User: The target is a cadherin-like domain-containing protein from Flavobacteriaceae, possibly just one domain of it: MTVTPVTDDLEDLDENLTTSEDVTLTGDLFDNLTDADSSSHTLTGATVDANGDGTATVLPLGVATALTDAAGNPIGDITVNADGSFEFDPAPNYNGPVPTVGYDIVDNNDPTDVDSSMLDITVTPVTDDLEDFR

The starting nanobody, numbered sequentially along its chain, is: QVQLQESGGGVVGPGGSLRLACAFSGRKIRSYQIAWFRQTPGEERDFVAAIDWLLGYTSYGDFVEGRFTITRDNAKNTVNLQMNFLKPEDTADYYCAANRPLEPLDAMAYWGQGTQVTVSS

The predicted pose of the binder on its target:
Amino acid sequence: MTVTPVTDDLEDLDENLTTSEDVTLTGDLFDNLTDADSSSHTLTGATVDANGDGTATVLPLGVATALTDAAGNPIGDITVNADGSFEFDPAPNYNGPVPTVGYDIVDNNDPTDVDSSMLDITVTPVTDDLEDFR
Amino acid sequence: QVQLQESGGGVVGPGGSLRLACAFSGRKIRSYQIAWFRQTPGEERDFVAAIDWLLGYTSYGDFVEGRFTITRDNAKNTVNLQMNFLKPEDTADYYCAANRPLEPLDAMAYWGQGTQVTVSS
């Protein structure tokens, strides 16, 4: 079942990314920004349900944070930085969804104007064709 | 400018149901959590329920005991409170309010005018 979002000004900021099992994902959350009046941004906050309990808590910026499901099984480690860069290291042999990270960005020319967006990551299984991957 | 407007209050018998709505006017609803509170005359305001708009996580006051459900409607920019199995002690003015996610629930930045719910036998 797919819920199609209604288009709004922030759809270009949402990140829907895929990585393979055991492959570190890196990226830049500012790549899809639309802001006609600014070239400079800061990521000021992030949240995630780090333990699968249905409650989001603060994701400390610049700190690798372990994510687990509700049963305590490891999903991976996520780091999100104030400069918009991020890294996700899947747990060994994990595949499936990663808890959604919500994050806030400000235009450094107008720090009171906060934009909020999502980072969704999915980890896909490694196929047999990749078993001798170097 | 953020503005909140409640609707859906009314009179219902015990065991009945009501659905309240909170219309959000303003930009960047995705940057807010939206909550319901209630207040009876002469008493302090009680937290009822909250939802983080962006991520959809919810929380409830202890007295709710599974009887109320908070949801969001992205198409209408509204937050709804479905209230089931209503009791006379649920009689109150119900207010919606907003602040940023993870800010304390006792520090709401914006408030609606309220809608009255009366549960009478």
């Amino acid at each position: 079942m797919t819920v199609t979002p209604v288009t709004d000004d922030l759809e270009d900021l949402d990140e829907n990314l895929t990585t393979s099992e055991d492959v570190t994902l890196t990226g830049d959350l500012f790549d899809n920004l639309t802001d006609a009046d600014s070239s400079s941004h800061t990521l000021t906050g992030a949240t995630v349900d780090a333990n699968g309990d249905g409650t989001a808590t603060v994701l400390p910026l610049g700190v690798a944070t372990a994510l687990t499901d509700a049963a305590g099984n490891p999903i991976g480690d996520i780091t999100v930085n104030a400069d918009g860069s991020f890294e996700f290291d899947p747990a060994p042999n994990y595949n499936g969804p990663v808890p959604t990270v919500g994050y806030d960005i400000v235009d450094n020319n107008d720090p009171t104007d906060v934009d909020s967006s999502m980072l969704d990551i999915t980890v896909t299984p490694v196929t047999d064709d990749l078993e001798d991957f170097r | 400018q953020v503005q909140l407007q409640e609707s859906g209050g009314g009179v219902v018998g015990p065991g009945g149901s009501l659905r309240l709505a909170c219309a959000f006017s303003g930009r960047k609803i995705r940057s807010y959590q939206i909550a319901w509170f209630r207040q009876t005359p002469g008493e302090e305001r009680d937290f009822v329920a909250a939802i983080d708009w962006l991520l959809g996580y919810t929380s409830y006051g202890d007295f709710v005991e599974g009887r109320f459900t908070i949801t969001r409607d992205n198409a209408k920019n509204t937050v709804n409170l479905q209230m089931n199995f209503l009791k006379p002690e649920d009689t109150a003015d119900y207010y919606c309010a907003a602040n940023r996610p993870l800010e304390p629930l006792d520090a709401m930045a914006y408030w609606g005018q309220g809608t009255q719910v009366t549960v009478s036998s």

Reply: All structures and binding outcomes here are predictions, with no affinity measurements behind them.

User: What does R30S/S31K/R100F do?

Reply: It is predicted to destabilize the complex. In the starting binder, CDR1's Arg30 forms a salt bridge with target Asp14 and Ser31 hydrogen-bonds to target Ser116, while CDR3's Arg100 rests against target Val114. The variant has no reliable pose, and the three effects cannot be separated. The starting design remains the current lead.

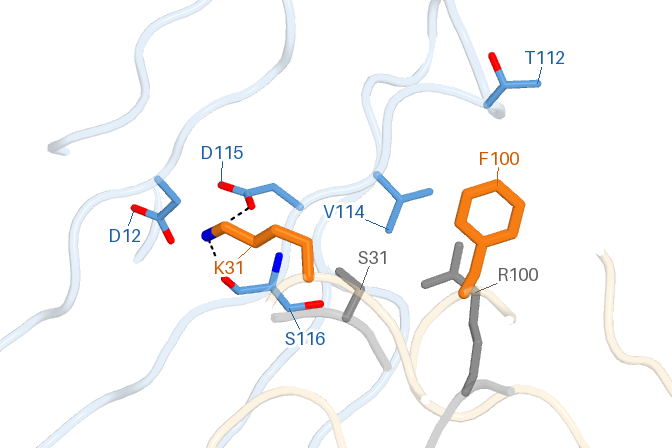
S31K/R100F near target Val114, Asp115 and Ser116, with old side chains in gray, new ones in orange and target residues in blue. Only one of the repeated predictions is pictured each time, with dashes for its possible hydrogen bonds; the description keeps to bonds found in a majority of the models.

User: And S31N/L55S/R100H?

Reply: This step is also predicted to destabilize the complex. Besides changing binder positions 31 and 100, it replaces CDR2's Leu55, which lies against target Thr100, Gly102 and Met118. Serine offers much less nonpolar surface, but the variant's placement is uncertain and no single substitution can be blamed.

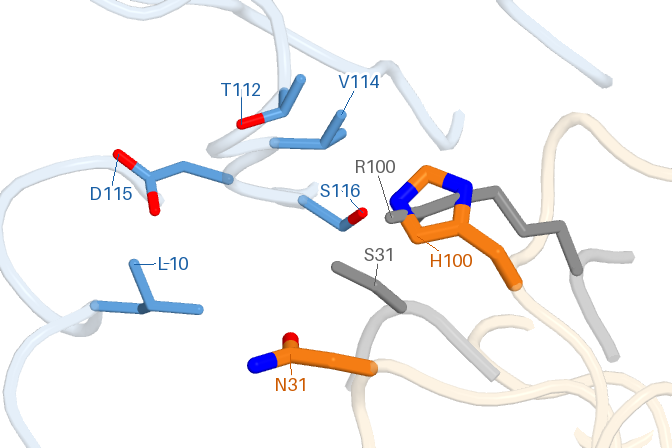
S31N/R100H, laid onto the earlier pose, near target Thr112, Val114 and Ser116.

User: What about R30Y alone?

Reply: The prediction is a less stable complex, with no dependable binding position. Tyrosine cannot reproduce the salt bridge from binder Arg30 to Asp14, in a target loop. Since nothing else is substituted, the positive charge probably matters here.

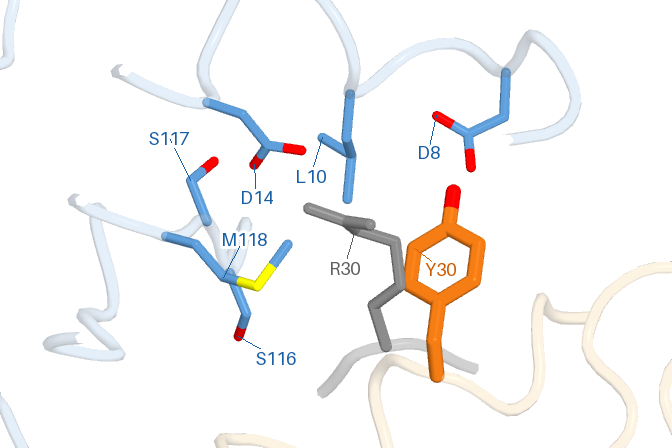
R30Y, laid onto the earlier pose, near target Leu10, Asp14 and Ser116.

User: How does Y57L/R100T/L102R fare?

Reply: It is predicted to stabilize the complex and becomes the current lead. In CDR2, Leu57 keeps the tyrosine's contacts with target loop residues Asp49, Gly54 and Ala56, and adds Thr55. Binder Thr100 only grazes target Asp104, where the arginine lay against Val114.

Binder Leu102 sat against target Thr47, Thr57 and Val58, whereas Arg102 lies on target Gly45 and forms a salt bridge with Asp104. That charge pair is a plausible contributor, but the credit belongs to the three substitutions together.

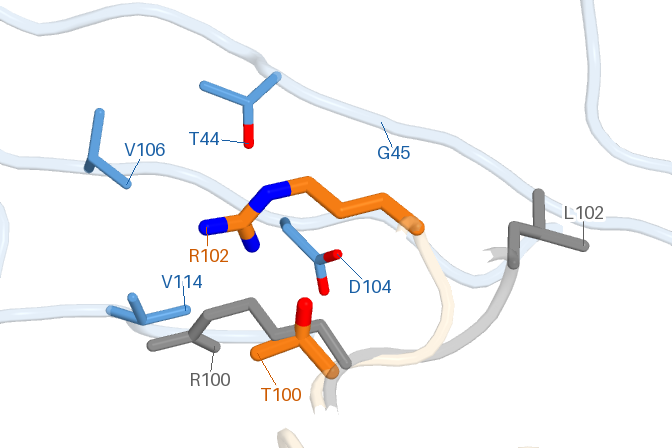
L102R/R100T near target Gly45, Asp104 and Val114, with the old binder laid onto the new pose.

User: What happens with D52H?

Reply: It is predicted to destabilize the complex greatly, leaving no convincing pose. Asp52, in the binder's CDR2, only brushes target Thr47, so its contacts do not explain the loss. It may help shape its own loop in a way histidine cannot.

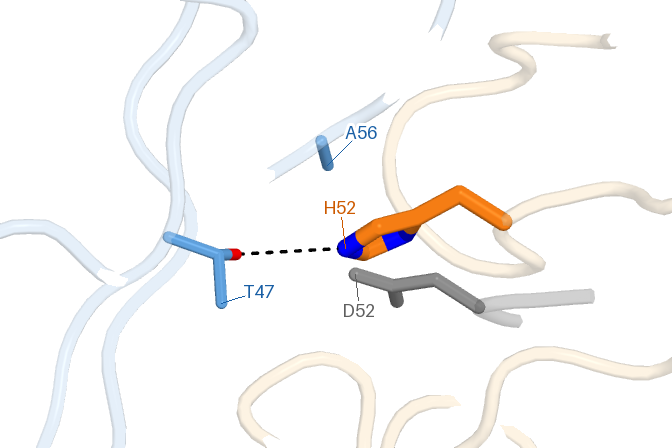
D52H near target Thr47 and Ala56.

User: And S31H/L55N/L57N?

Reply: Strong destabilization is predicted, and the binder's position becomes uncertain. The step replaces the serine that bonds to target Ser116 and makes two leucines polar: binder Leu55, against target Thr47, Thr100, Gly102 and Met118, and binder Leu57, against the Asp49 to Ala56 loop. Asparagine is costly to bury without hydrogen-bond partners, though histidine could be responsible too.

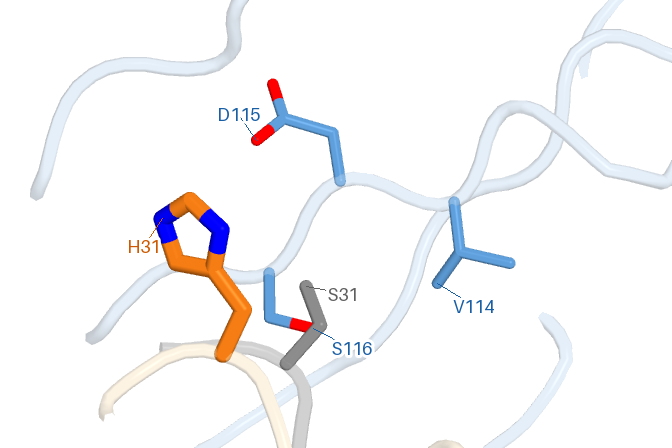
S31H, laid onto the earlier pose, near target Val114, Asp115 and Ser116.

User: What does S31Y/L54Q/T58M give?

Reply: The complex is predicted to be much less stable, again without a trustworthy pose. Binder Ser31 gives way to a bulky ring, and CDR2's Leu54, which covers target Ser116, Ser117 and Met118, turns polar. Binder Thr58 makes a backbone-to-backbone hydrogen bond with target Gly54, which methionine could in principle keep. Their separate effects are unknown.

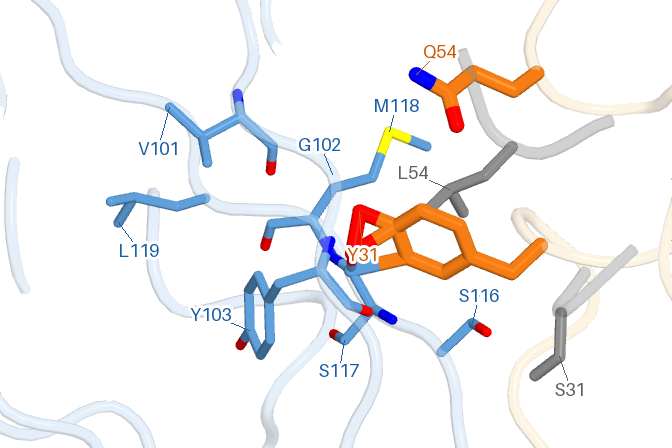
S31Y/L54Q near target Gly102, Ser116, Ser117 and Met118.

User: What about P101R?

Reply: This substitution is predicted to stabilize the complex, and it joins the current lead. CDR3's Pro101 hardly reaches target Thr47 and Asp104. Arginine hydrogen-bonds to Thr47, lies over target Gly102 and forms a salt bridge with Asp104, so its length and charge appear to suit these strands. Meanwhile, binder Leu54 gains contact with target Gly102, and binder Leu55 loses Thr47.

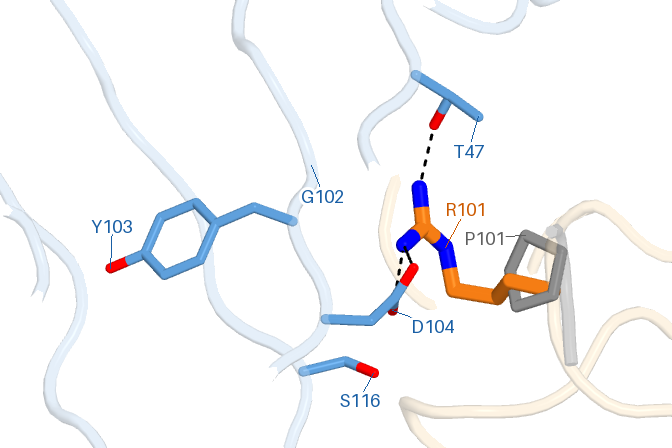
P101R near target Thr47, Gly102 and Asp104.

User: And R101F at the same position?

Reply: It is predicted to destabilize the complex sharply. Phenylalanine touches target Thr47 and Asp104 but makes neither the hydrogen bond nor the salt bridge. Binder Arg102 adds packing against Asp104, while CDR1's Lys28 loses its salt bridge with target Asp113. Bulk alone seems a poor replacement for arginine's polar interactions.

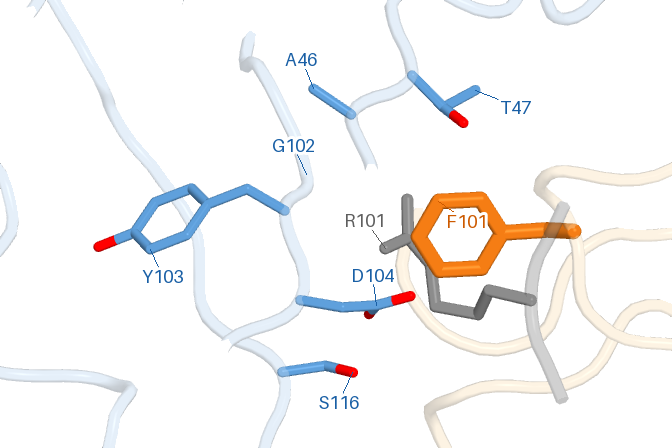
R101F near target Thr47, Gly102 and Asp104.

User: How does S31G do?

Reply: A large loss of stability is predicted. Binder Ser31 hydrogen-bonds to Ser116 on a target strand, and glycine makes only faint contact there. The missing hydroxyl may contribute, as may extra flexibility in CDR1.

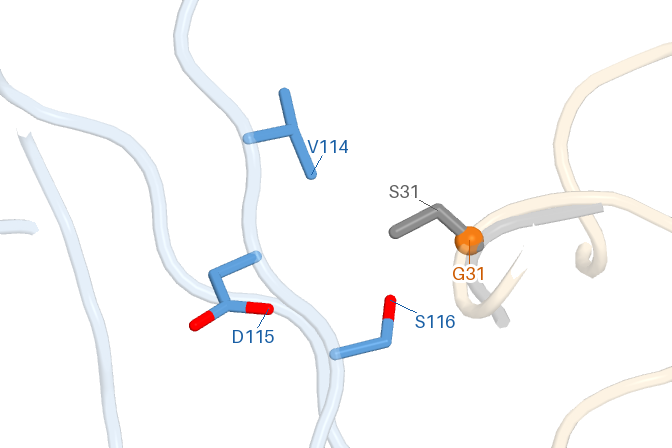
S31G near target Val114, Asp115 and Ser116.

User: What does L55F do?

Reply: It is predicted to destabilize the complex severely, and no credible pose emerges. Binder Leu55 fits against target Thr100, Gly102 and Met118. Phenylalanine is hydrophobic too, so the likely problem is the size and shape of its rigid ring.

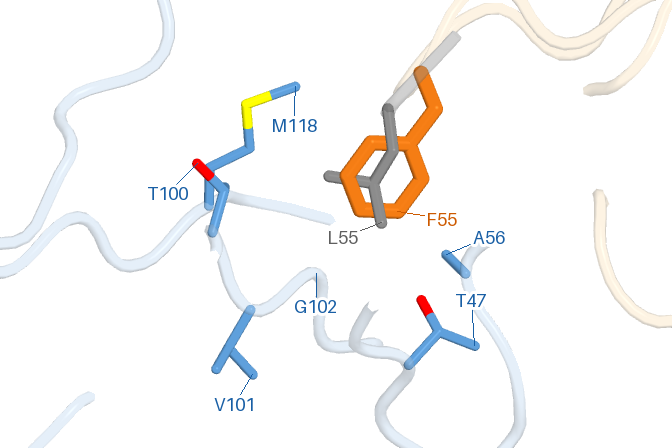
L55F near target Thr100, Gly102 and Met118.

User: And T100R?

Reply: This step is predicted to stabilize the complex substantially and gives the new current lead. It restores the binder's original arginine, so the earlier triple substitution may have gained despite R100T. Binder Thr100 has no consistent target contact, Arg100 only skims target Thr112 and Val114, and binder Leu55 regains Thr47. Those contacts hardly account for so large a gain; longer-range attraction to this acidic target is one possibility.

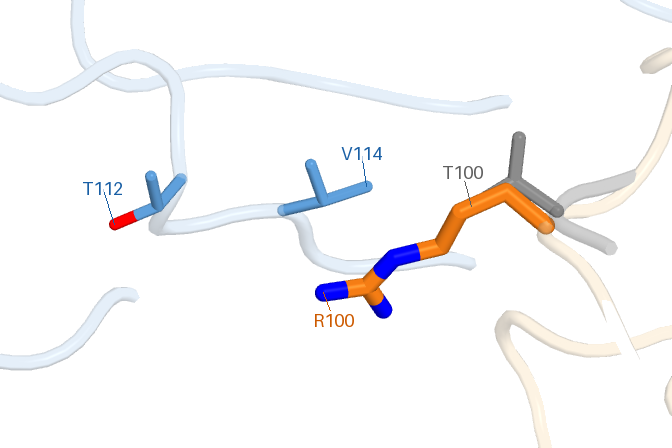
T100R near target Thr112 and Val114.

User: What about R102W?

Reply: Predicted stability is essentially unchanged, so the current lead keeps its arginine. Binder Arg102 hydrogen-bonds to target Thr44, lies against Gly45 and Thr47, and pairs with Asp104. Tryptophan instead covers target Thr44, Gly45, Asp104 and Val114.

Elsewhere, binder Asp52 gains a hydrogen bond to target Thr47, and binder Arg101 packs against that residue as Leu55 leaves it. Binder Ser31 trades its bond to target Ser116 for contact with Val114. The new contacts apparently offset the lost ones, which suggests that neither this salt bridge nor the serine's hydrogen bond is indispensable.

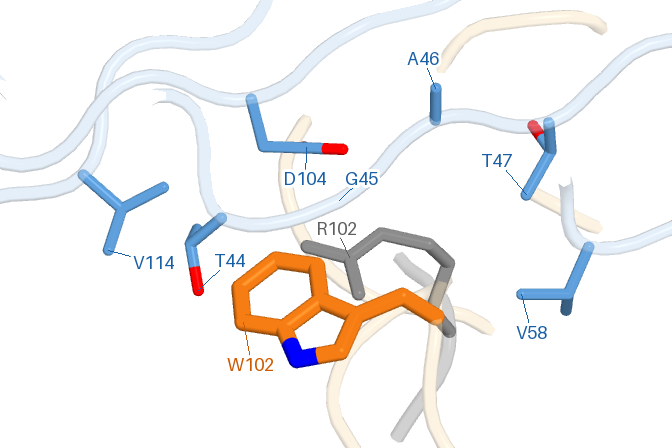
R102W near target Thr44, Gly45, Asp104 and Val114.

User: How does R101Y fare?

Reply: It is predicted to destabilize the complex markedly. Tyrosine rests on target Thr47, but the arginine's hydrogen bond, Gly102 contact and Asp104 salt bridge are gone. Binder Arg102 adds packing on target Asp104 but loses its bond to Thr44, and CDR1's Arg27 loses its salt bridge with target Asp9. As with phenylalanine, a neutral ring seems unable to do arginine's job.

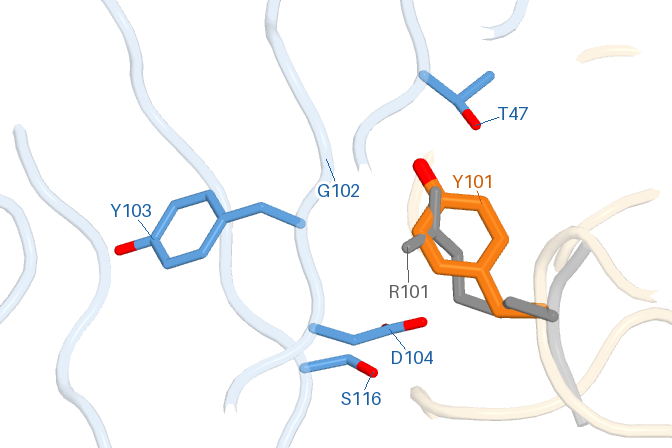
R101Y near target Thr47, Gly102 and Asp104.

User: And R100I?

Reply: The complex is predicted to be less stable, and Arg100 stays. Isoleucine keeps only a glancing contact with target Val114, which explains little. In CDR1, Arg27 loses its salt bridge with target Asp9, and Lys28 and Arg30 lose hydrogen bonds to the backbone of target Val114 and Ser116, respectively, while Ser31 gains bonds to both. Binder position 100 may therefore act indirectly, through charge or the seating of the loops.

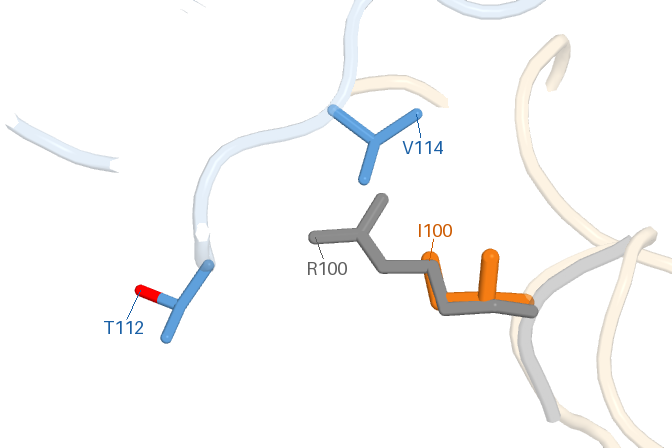
R100I near target Thr112 and Val114.

User: Which design is best overall?

Reply: It is the current lead, carrying Y57L/P101R/L102R. Its modelled interface is confident, and its complex is predicted to be far more stable than the starting one.

Its sequence is: QVQLQESGGGVVGPGGSLRLACAFSGRKIRSYQIAWFRQTPGEERDFVAAIDWLLGLTSYGDFVEGRFTITRDNAKNTVNLQMNFLKPEDTADYYCAANRRREPLDAMAYWGQGTQVTVSS

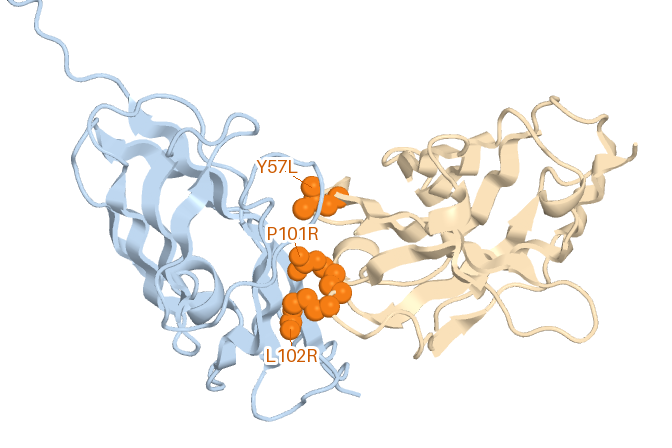
The whole final complex, with the target in pale blue, the binder in pale orange and side chains that differ from the start as orange spheres.

User: What does this target want from a binder?

Reply: The predictions favor positive side chains facing its aspartates. In CDR1, Arg27, Lys28 and Arg30 pair with target Asp9, Asp113 and Asp14, though only Arg30 is tested. In CDR3, Arg101 and Arg102 share target Asp104. Arginine is clearly preferred at binder position 101, and at 100 despite little direct contact, while 102 also accepts tryptophan.

They also favor medium-sized nonpolar side chains in CDR2: Leu54 and Leu55 over target Gly102 and Met118, and Leu57 against the target loop where binder Thr58 makes its backbone bond. Serine at binder position 31 and aspartate at 52 are worth keeping.

The binder substitutions to avoid, as predicted, are aromatic rings at 30, 55 or 101, glycine at 31, histidine at 52, and threonine or isoleucine at 100. Polar replacements for the CDR2 leucines and larger residues at 31 also look unfavorable, but that evidence comes only from combined substitutions.